Minibinder variants against Vibrio NapD

The binder covers a surface of the Vibrio chaperone NapD that is built mainly from β-strands, where valines, isoleucines and tyrosines lie among polar and acidic side chains.

Target sequence: MPKNEVHISSLIVHVSPDYLETVKSQINLIDSAEVYGDSPEGKIVVVLETGAHGFITKTIDVINHLPHVLNTVMVYHQIETDLDDVDSNTGKQQSQVEGEV

Starting minibinder, 81 residues: MYRRQVRRIVNVFAAGMLVDYPDSKLARRSIKEVKRASEAGESDRDLLRKMHSILNYFMARSRPGQSLINLRRSVEEALAQ

Co-folded model of the target and the binder:
């Protein structure tokens, strides 16, 4: 069974500056995406929040195919696993570099 | 919940700082510091205070874009909770 996880990513979407509002409106139609702000030179800050690992790539592909989008850059990505209750205080395990011996 | 809100704020901070200060080495160092602190498990309030201090520094010395104006408000609201 797949585990519950939340993927939070930030993107910079580069667009033709004359079409900023058009592209912002189109991104806002995407359920997992939220426009946070923009700049006059045609950069849009977008946050993605998805429950499945593959949805990030699919969402970026959708955005890249919108009219007037020049490219999209992912700036940061975090995964939060909302696992079964981990009240035993081991919610985060350092994956470790000890394998080098 | 509060942790999810803070993680969204960290992500917006990274992108917004790059948008507003694309040629600033200090901005890139600040992004790395915040990312590192988040990944190391620094408390949510300490992360918010760190980002707030950085935002205040940059916005006092330059003209921020809308993303960072919105972000500083979100940080202040989260700290008020």
């Amino acid at each position: 069974m797949p585990k519950n996880e939340v993927h939070i990513s930030s993107l910079i979407v580069h667009v033709s500056p004359d079409y900023l509002e058009t592209v912002k409106s189109q991104i806002n139609l995407i359920d997992s995406a939220e426009v946070y702000g923009d700049s006059p030179e045609g950069k849009i800050v977008v946050v993605l929040e998805t429950g499945a690992h593959g949805f990030i790539t699919k969402t970026i592909d959708v955005i890249n195919h919108l009219p007037h989008v020049l490219n999209t850059v992912m700036v940061y990505h975090q995964i939060e696993t909302d696992l079964d209750d981990v009240d035993s205080n081991t919610g985060k395990q350092q994956s470790q570099v000890e394998g080098e011996v | 919940m509060y942790r999810r809100q803070v993680r969204r704020i960290v992500n917006v901070f990274a992108a917004g700082m790059l948008v507003d200060y694309p040629d600033s080495k200090l901005a890139r160092r600040s992004i790395k510091e915040v990312k590192r602190a988040s990944e190391a498990g620094e408390s949510d309030r300490d992360l918010l205070r760190k980002m707030h201090s950085i935002l205040n520094y940059f916005m006092a010395r330059s003209r921020p874009g809308q993303s960072l104006i919105n972000l500083r408000r979100s940080v202040e609201e989260a700290l008020a909770q």

Binder helix 1 supplies most of the starting interface, lying across target I8, S10, I12, V45, V47 and V75. Helix 2 meets target V75, Y76 and Q78, while helix 4 rests near target Y36 and G37. Every structure and every shift in binding described here comes from computation, not measurement. Each mutant is made from the current lead, initially the starting design, and all changes are to the binder.

1. With V19S and S38L in place, the target is predicted to be engaged far worse than by the starting design. Binder V19 in helix 1 sits against target I12, K43 and V45, and binder S38 in helix 2 hydrogen-bonds to target Q78. The mutant cannot be placed reliably on the target. Serine offers less nonpolar surface and leucine has no side-chain hydrogen bond to give, so either change could be responsible.

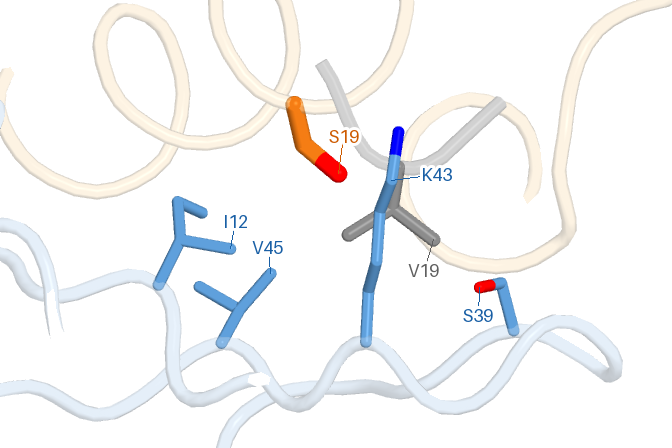
V19S beside target I12, K43 and V45, with the old side chain in gray, the new one in orange and target residues in blue. In every panel, a dashed line is a polar contact in that particular model; the description keeps to bonds found in a majority of the models.

2. Versus the current lead, the S38N mutant is predicted to be the stronger binder. Serine at this helix 2 position bonds only to target Q78, whereas asparagine hydrogen-bonds to both Y76 and Q78. Its amide reaches a little farther and has separate donor and acceptor groups, which plausibly suits two polar partners. S38N is carried forward.

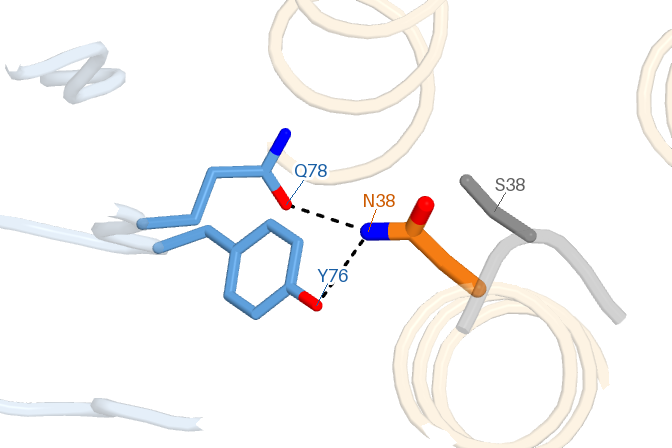
S38N beside target Y76 and Q78.

3. Next, N38Q versus the current lead: the mutant is computed to bind more weakly. Glutamine keeps the hydrogen bond to target Q78 but not the one to Y76, and neighbouring binder E39 also loses its bond to that tyrosine. The extra methylene probably makes the same amide a poorer fit here. The lead keeps N38.

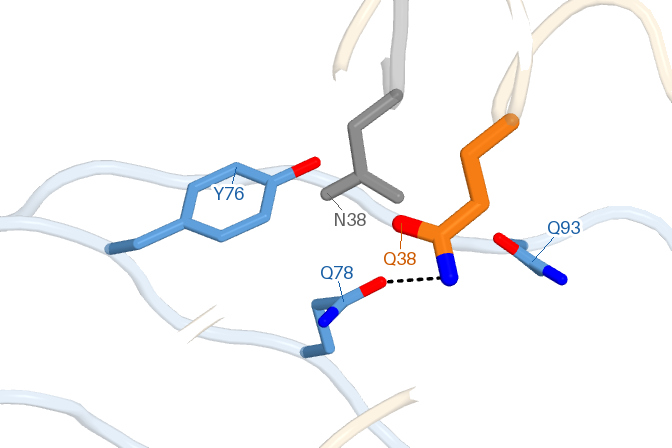
N38Q with target Y76, Q78 and Q93.

4. N11D together with L18F appears to impair modelled binding. In helix 1, aspartate retains the hydrogen bonds that binder N11 makes with target S10 and adds one to target Q78. Phenylalanine touches target I12 where the leucine touches V75. Burying a charge or fitting a rigid ring may be costly, but the contacts do not settle the cause. Neither change is kept.

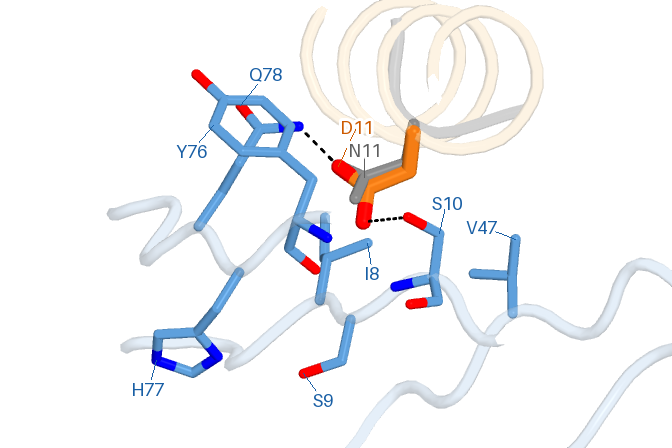
N11D among target I8, S9, S10, Y76 and Q78.

5. With M1V and R8H in place, predicted engagement is worse than for the current lead. Binder position 1, in a loop, has no lasting target contact in either form. In helix 1, histidine hydrogen-bonds to target Y36 and E49 and touches target I8 and V47, but lacks the arginine's salt bridge to E49. That exchange may be unfavorable, and the lead stands.

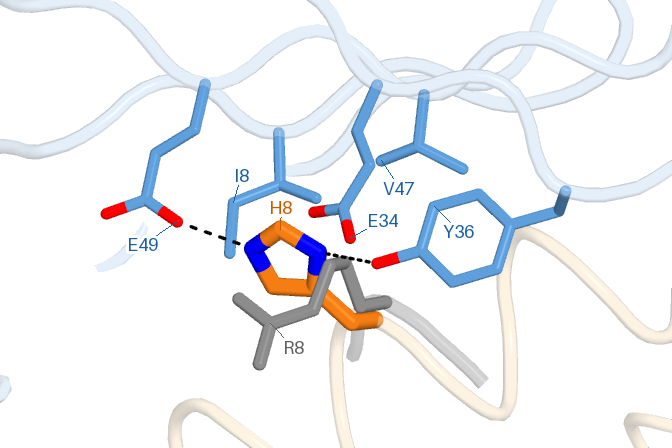
R8H with target I8, Y36, V47 and E49.

6. Against the current lead, the mutant carrying N11D and A15L is expected to be much the weaker binder. No dependable bound arrangement emerges. In the lead's helix 1, N11 bonds to target S10 and A15 fits against target V45 and V75. Leucine may be too bulky for that space, although its effect is not separated from that of the aspartate. Both are dropped.

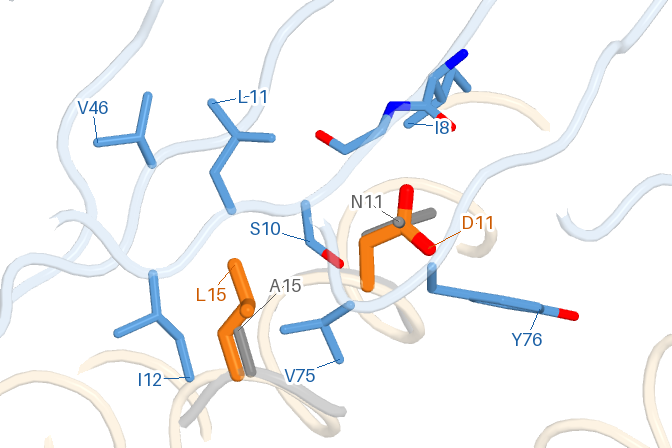
N11D and A15L, laid onto the earlier design's pose, near target S10, I12, V75 and Y76.

7. V19M versus the current lead: the mutant binds more weakly in the prediction. The helix 1 valine contacts target I12, K43 and V45. Methionine keeps the last two but leaves I12 and extends toward target D38 and S39. Trading a hydrophobic partner for polar ones probably suits it poorly, and the valine stays.

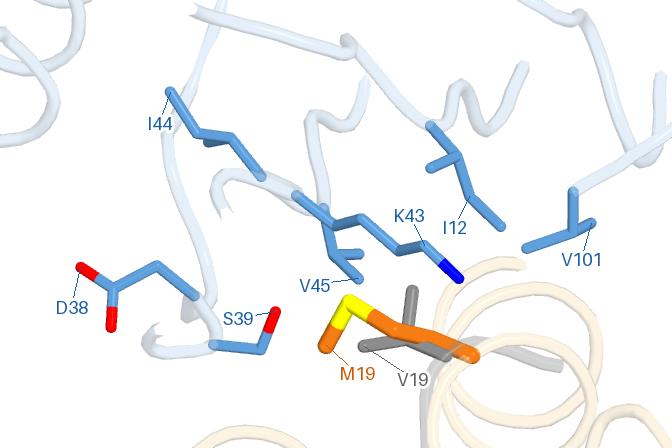
V19M with target I12, D38, S39, K43 and V45.

8. N38Q combined with S67E appears to weaken computed binding. This time glutamine bonds to both target Y76 and Q78, though binder E39 again loses its bond to Y76. In helix 4, serine nestles against target G37 and V45, while glutamate only grazes target Y36, G37 and D38. Repulsion from that aspartate may contribute, but N38Q is already unfavorable alone. The lead is unchanged.

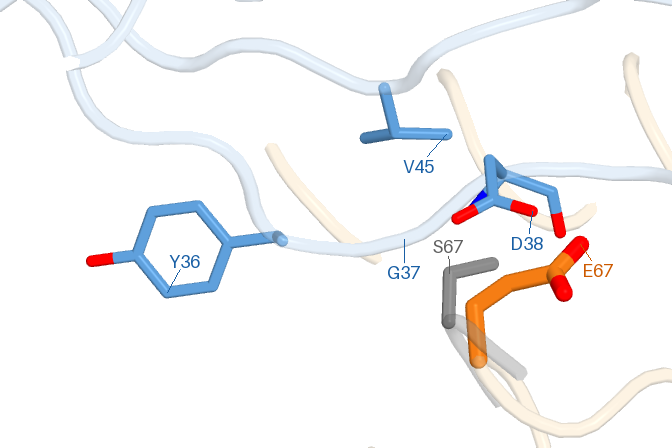
S67E near target Y36, G37, D38 and V45.

9. With R3I in place, the target is predicted to be engaged about as well as by the current lead. Near the start of helix 1, arginine leans on target L83, and isoleucine touches both L83 and target E80. The positive charge seems dispensable here, but removing it brings no clear advantage, so the binder retains R3.

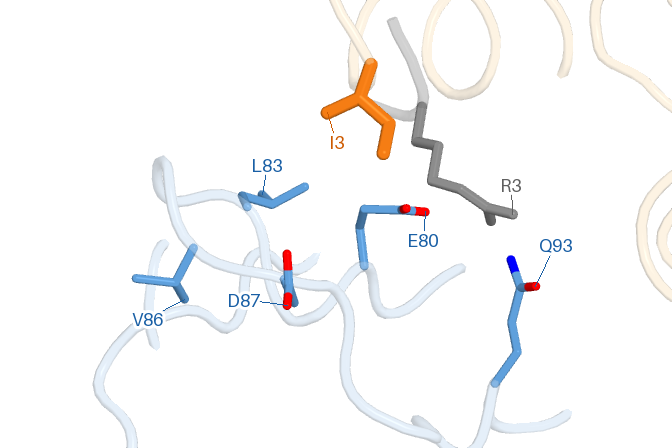
R3I beside target E80 and L83.

10. Compared with the current lead, the mutant with R8P and E39P is predicted to be a far weaker binder. Proline at binder position 8 gives up target Y36 and E49 and touches only V47. At binder position 39, the hydrogen bond to target Y76 disappears. Proline also lacks a backbone NH, so helices 1 and 2 may both be destabilized. Neither change is kept.

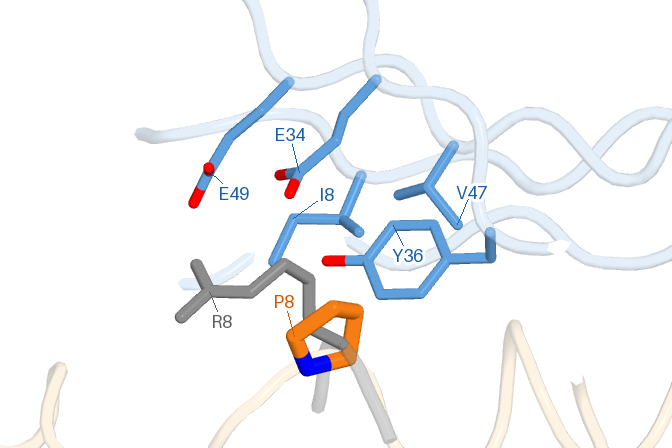
R8P with target Y36, V47 and E49.

11. Now R7W plus E39W versus the current lead: modelled binding is weaker. The helix 1 tryptophan keeps the arginine's contacts with target Q78 and E80 but exchanges target I8 for I79. The helix 2 tryptophan finds no stable partner in place of the glutamate's bond to target Y76, and binder N38 loses its bond to Q78. The large rings may disturb this polar patch, and the pair is set aside.

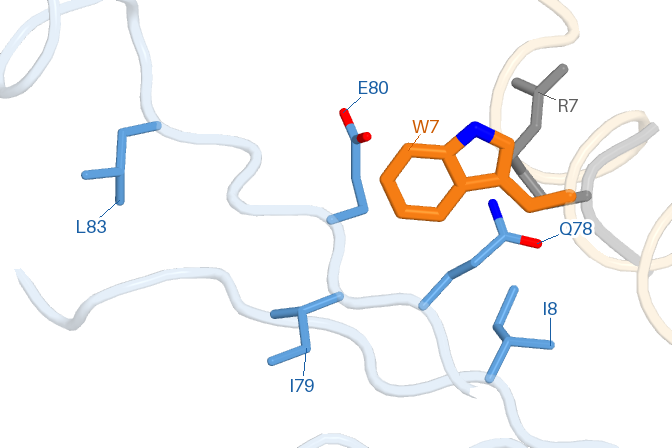
R7W near target I8, Q78, I79 and E80.

12. P22Y is predicted to impair binding to the target. Neither residue at this binder loop position holds a steady target contact. Elsewhere, binder R8 swaps its hydrogen bond to target Y36 for contacts with target E34 and V47, which does not clearly explain the result. The proline may help shape the loop, and it stays.

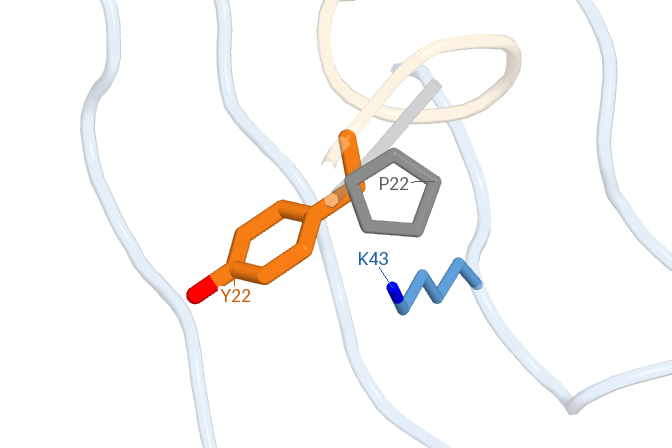
P22Y shown with target K43.

13. With R8I and K35I in place, the target is predicted to be engaged better than by the current lead. In helix 1, isoleucine forgoes the salt bridge to target E49 and lies against target I8 and Y36. In helix 2, isoleucine stays on target Y76 without the lysine's hydrogen bond to the backbone of target V75. Nonpolar packing seems to outweigh the lost polar bonds, though neither change can take the credit alone. Both are carried forward.

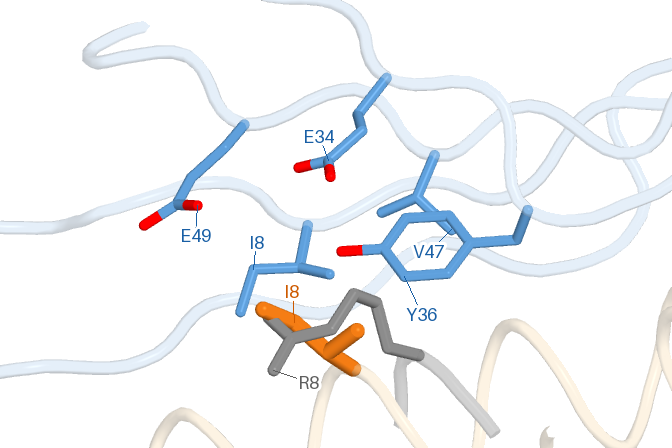
R8I with target I8, Y36, V47 and E49.

14. Versus the current lead, the mutant with I8V and V10E is computed to be much the weaker binder. The shorter valine keeps target Y36 but loses target I8. Farther along helix 1, glutamate replaces packing against target Y76 with a hydrogen bond to target Q78. The binder shifts, its I35 leaves Y76 and its N38 loses both hydrogen bonds. Reduced nonpolar contact may be what unseats it, and the lead stands.

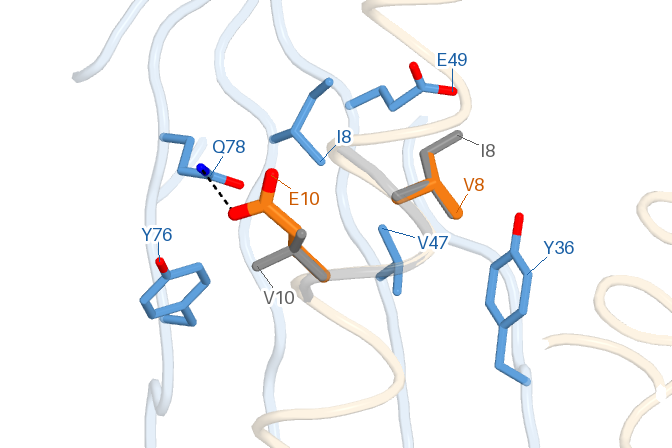
Binder changes I8V and V10E with target I8, Y36, Y76 and Q78.

15. I8M versus the current lead: the mutant is expected to bind more weakly. Methionine still meets target I8 and Y36 and adds V47, but binder R4, R7 and N11 lose packing against target E49, I8 and S9, respectively. A longer, more flexible side chain may seat helix 1 less well, so hydrophobicity alone seems insufficient. Isoleucine is retained.

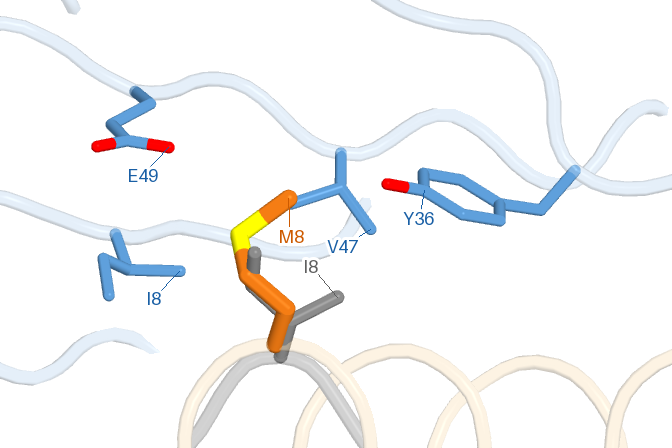
Binder change I8M beside target I8, Y36, V47 and E49.

16. A15E with K32M appears to impair predicted binding severely. In helix 2, methionine picks up target V97 where lysine has no regular partner. In helix 1, glutamate extends beyond the alanine's contacts with target V45 and V75 to S10, L11 and I12, and bonds to the target backbone at L11 and V46. These additions probably cannot repay the burial of a charge in a tight, nonpolar site. Both changes are dropped.

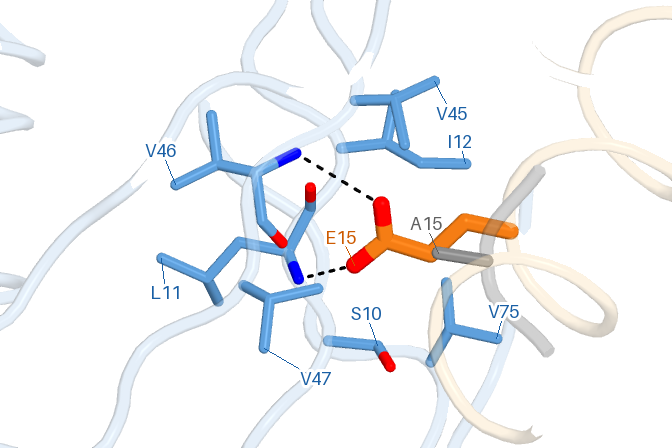
A15E among target L11, I12, V45, V46 and V75.

17. With V10M and R28V in place, modelled engagement is about level with the current lead. Methionine in helix 1 covers target Y76 as valine does, and position 28 in helix 2 has no persistent target contact either way. The binder shifts, and its N38 and E39 lose hydrogen bonds to target Q78 and Y76, respectively. The contacts do not show why this costs so little. The lead is unchanged.

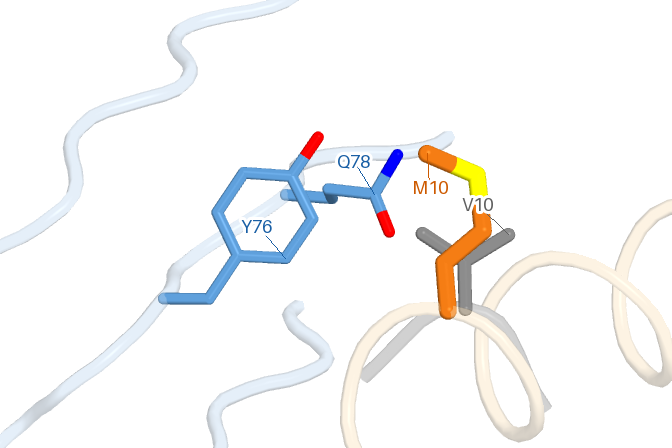
V10M beside target Y76 and Q78.

18. Against the current lead, the mutant with M1S and G16Q is predicted to be the stronger binder. Binder position 1 still makes no lasting contact. In helix 1, glycine scarcely reaches target V45, whereas glutamine rests on it and hydrogen-bonds to the backbone of target D38. Binder S67 also gains a bond to that backbone, while binder V19 loses V45. The contacts point to G16Q, although it is not tested alone. Both changes are carried forward.

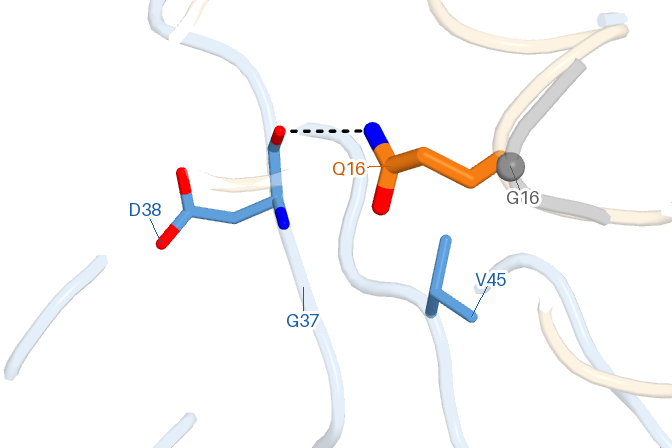
G16Q with target G37, D38 and V45.

19. R7M versus the current lead: the two are computed to bind about equally. In helix 1, methionine preserves the arginine's packing against target Q78 and E80 and adds target I8. A long, flexible side chain seems to serve here with or without a charge. The lead keeps R7.

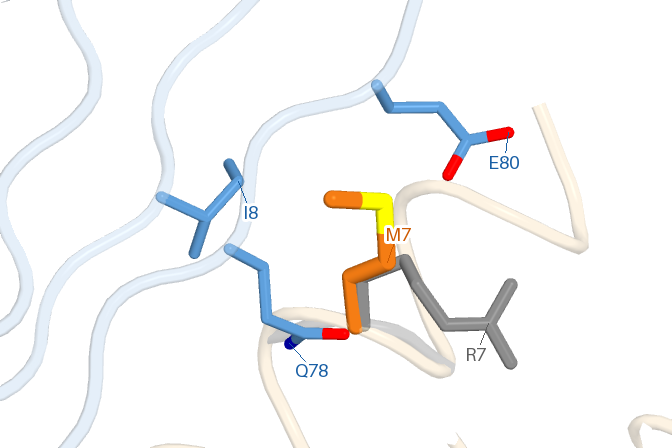
R7M beside target I8, Q78 and E80.

The best design overall is mutant 18, which carries M1S, R8I, G16Q, K35I and S38N. It is predicted to bind far better than the starting design, and its interface is modelled with confidence.

Final sequence: SYRRQVRIIVNVFAAQMLVDYPDSKLARRSIKEVIRANEAGESDRDLLRKMHSILNYFMARSRPGQSLINLRRSVEEALAQ

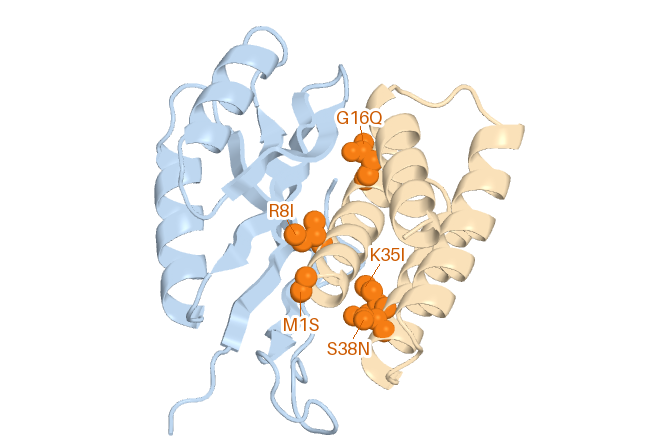
The whole final complex, with the target in pale blue, the binder in pale orange and side chains that differ from the start as orange spheres.

The predictions favor a binder whose first helix lays compact nonpolar side chains across the NapD strands. Binder I8 meets target Y36, binder V10 meets target Y76, and binder A15 fits against target V45 and V75, while binder L18 and V19 cover target I12. Binder I35 in helix 2, favored jointly with isoleucine at position 8, also packs against target Y76.

For hydrogen bonding, the favored designs use neutral amides of suitable length: binder N11 with target S10, binder Q16 with the backbone of target D38, and binder N38 with target Y76 and Q78. The small binder S67 also reaches the D38 backbone. Positive charge seems optional at binder positions 3 and 7.

On the binder, the predictions argue against methionine at 8 or 19, glutamine at 38 and tyrosine in place of the loop proline at 22. Less certainly, because these changes come in pairs, they disfavor bulk or charge at 15, serine at 19, acidic residues at 10, 11 or 67, tryptophans at 7 and 39, and prolines within the contacting helices. Overall, they favor side chains that match each site in size and polarity over those that simply touch more of the target.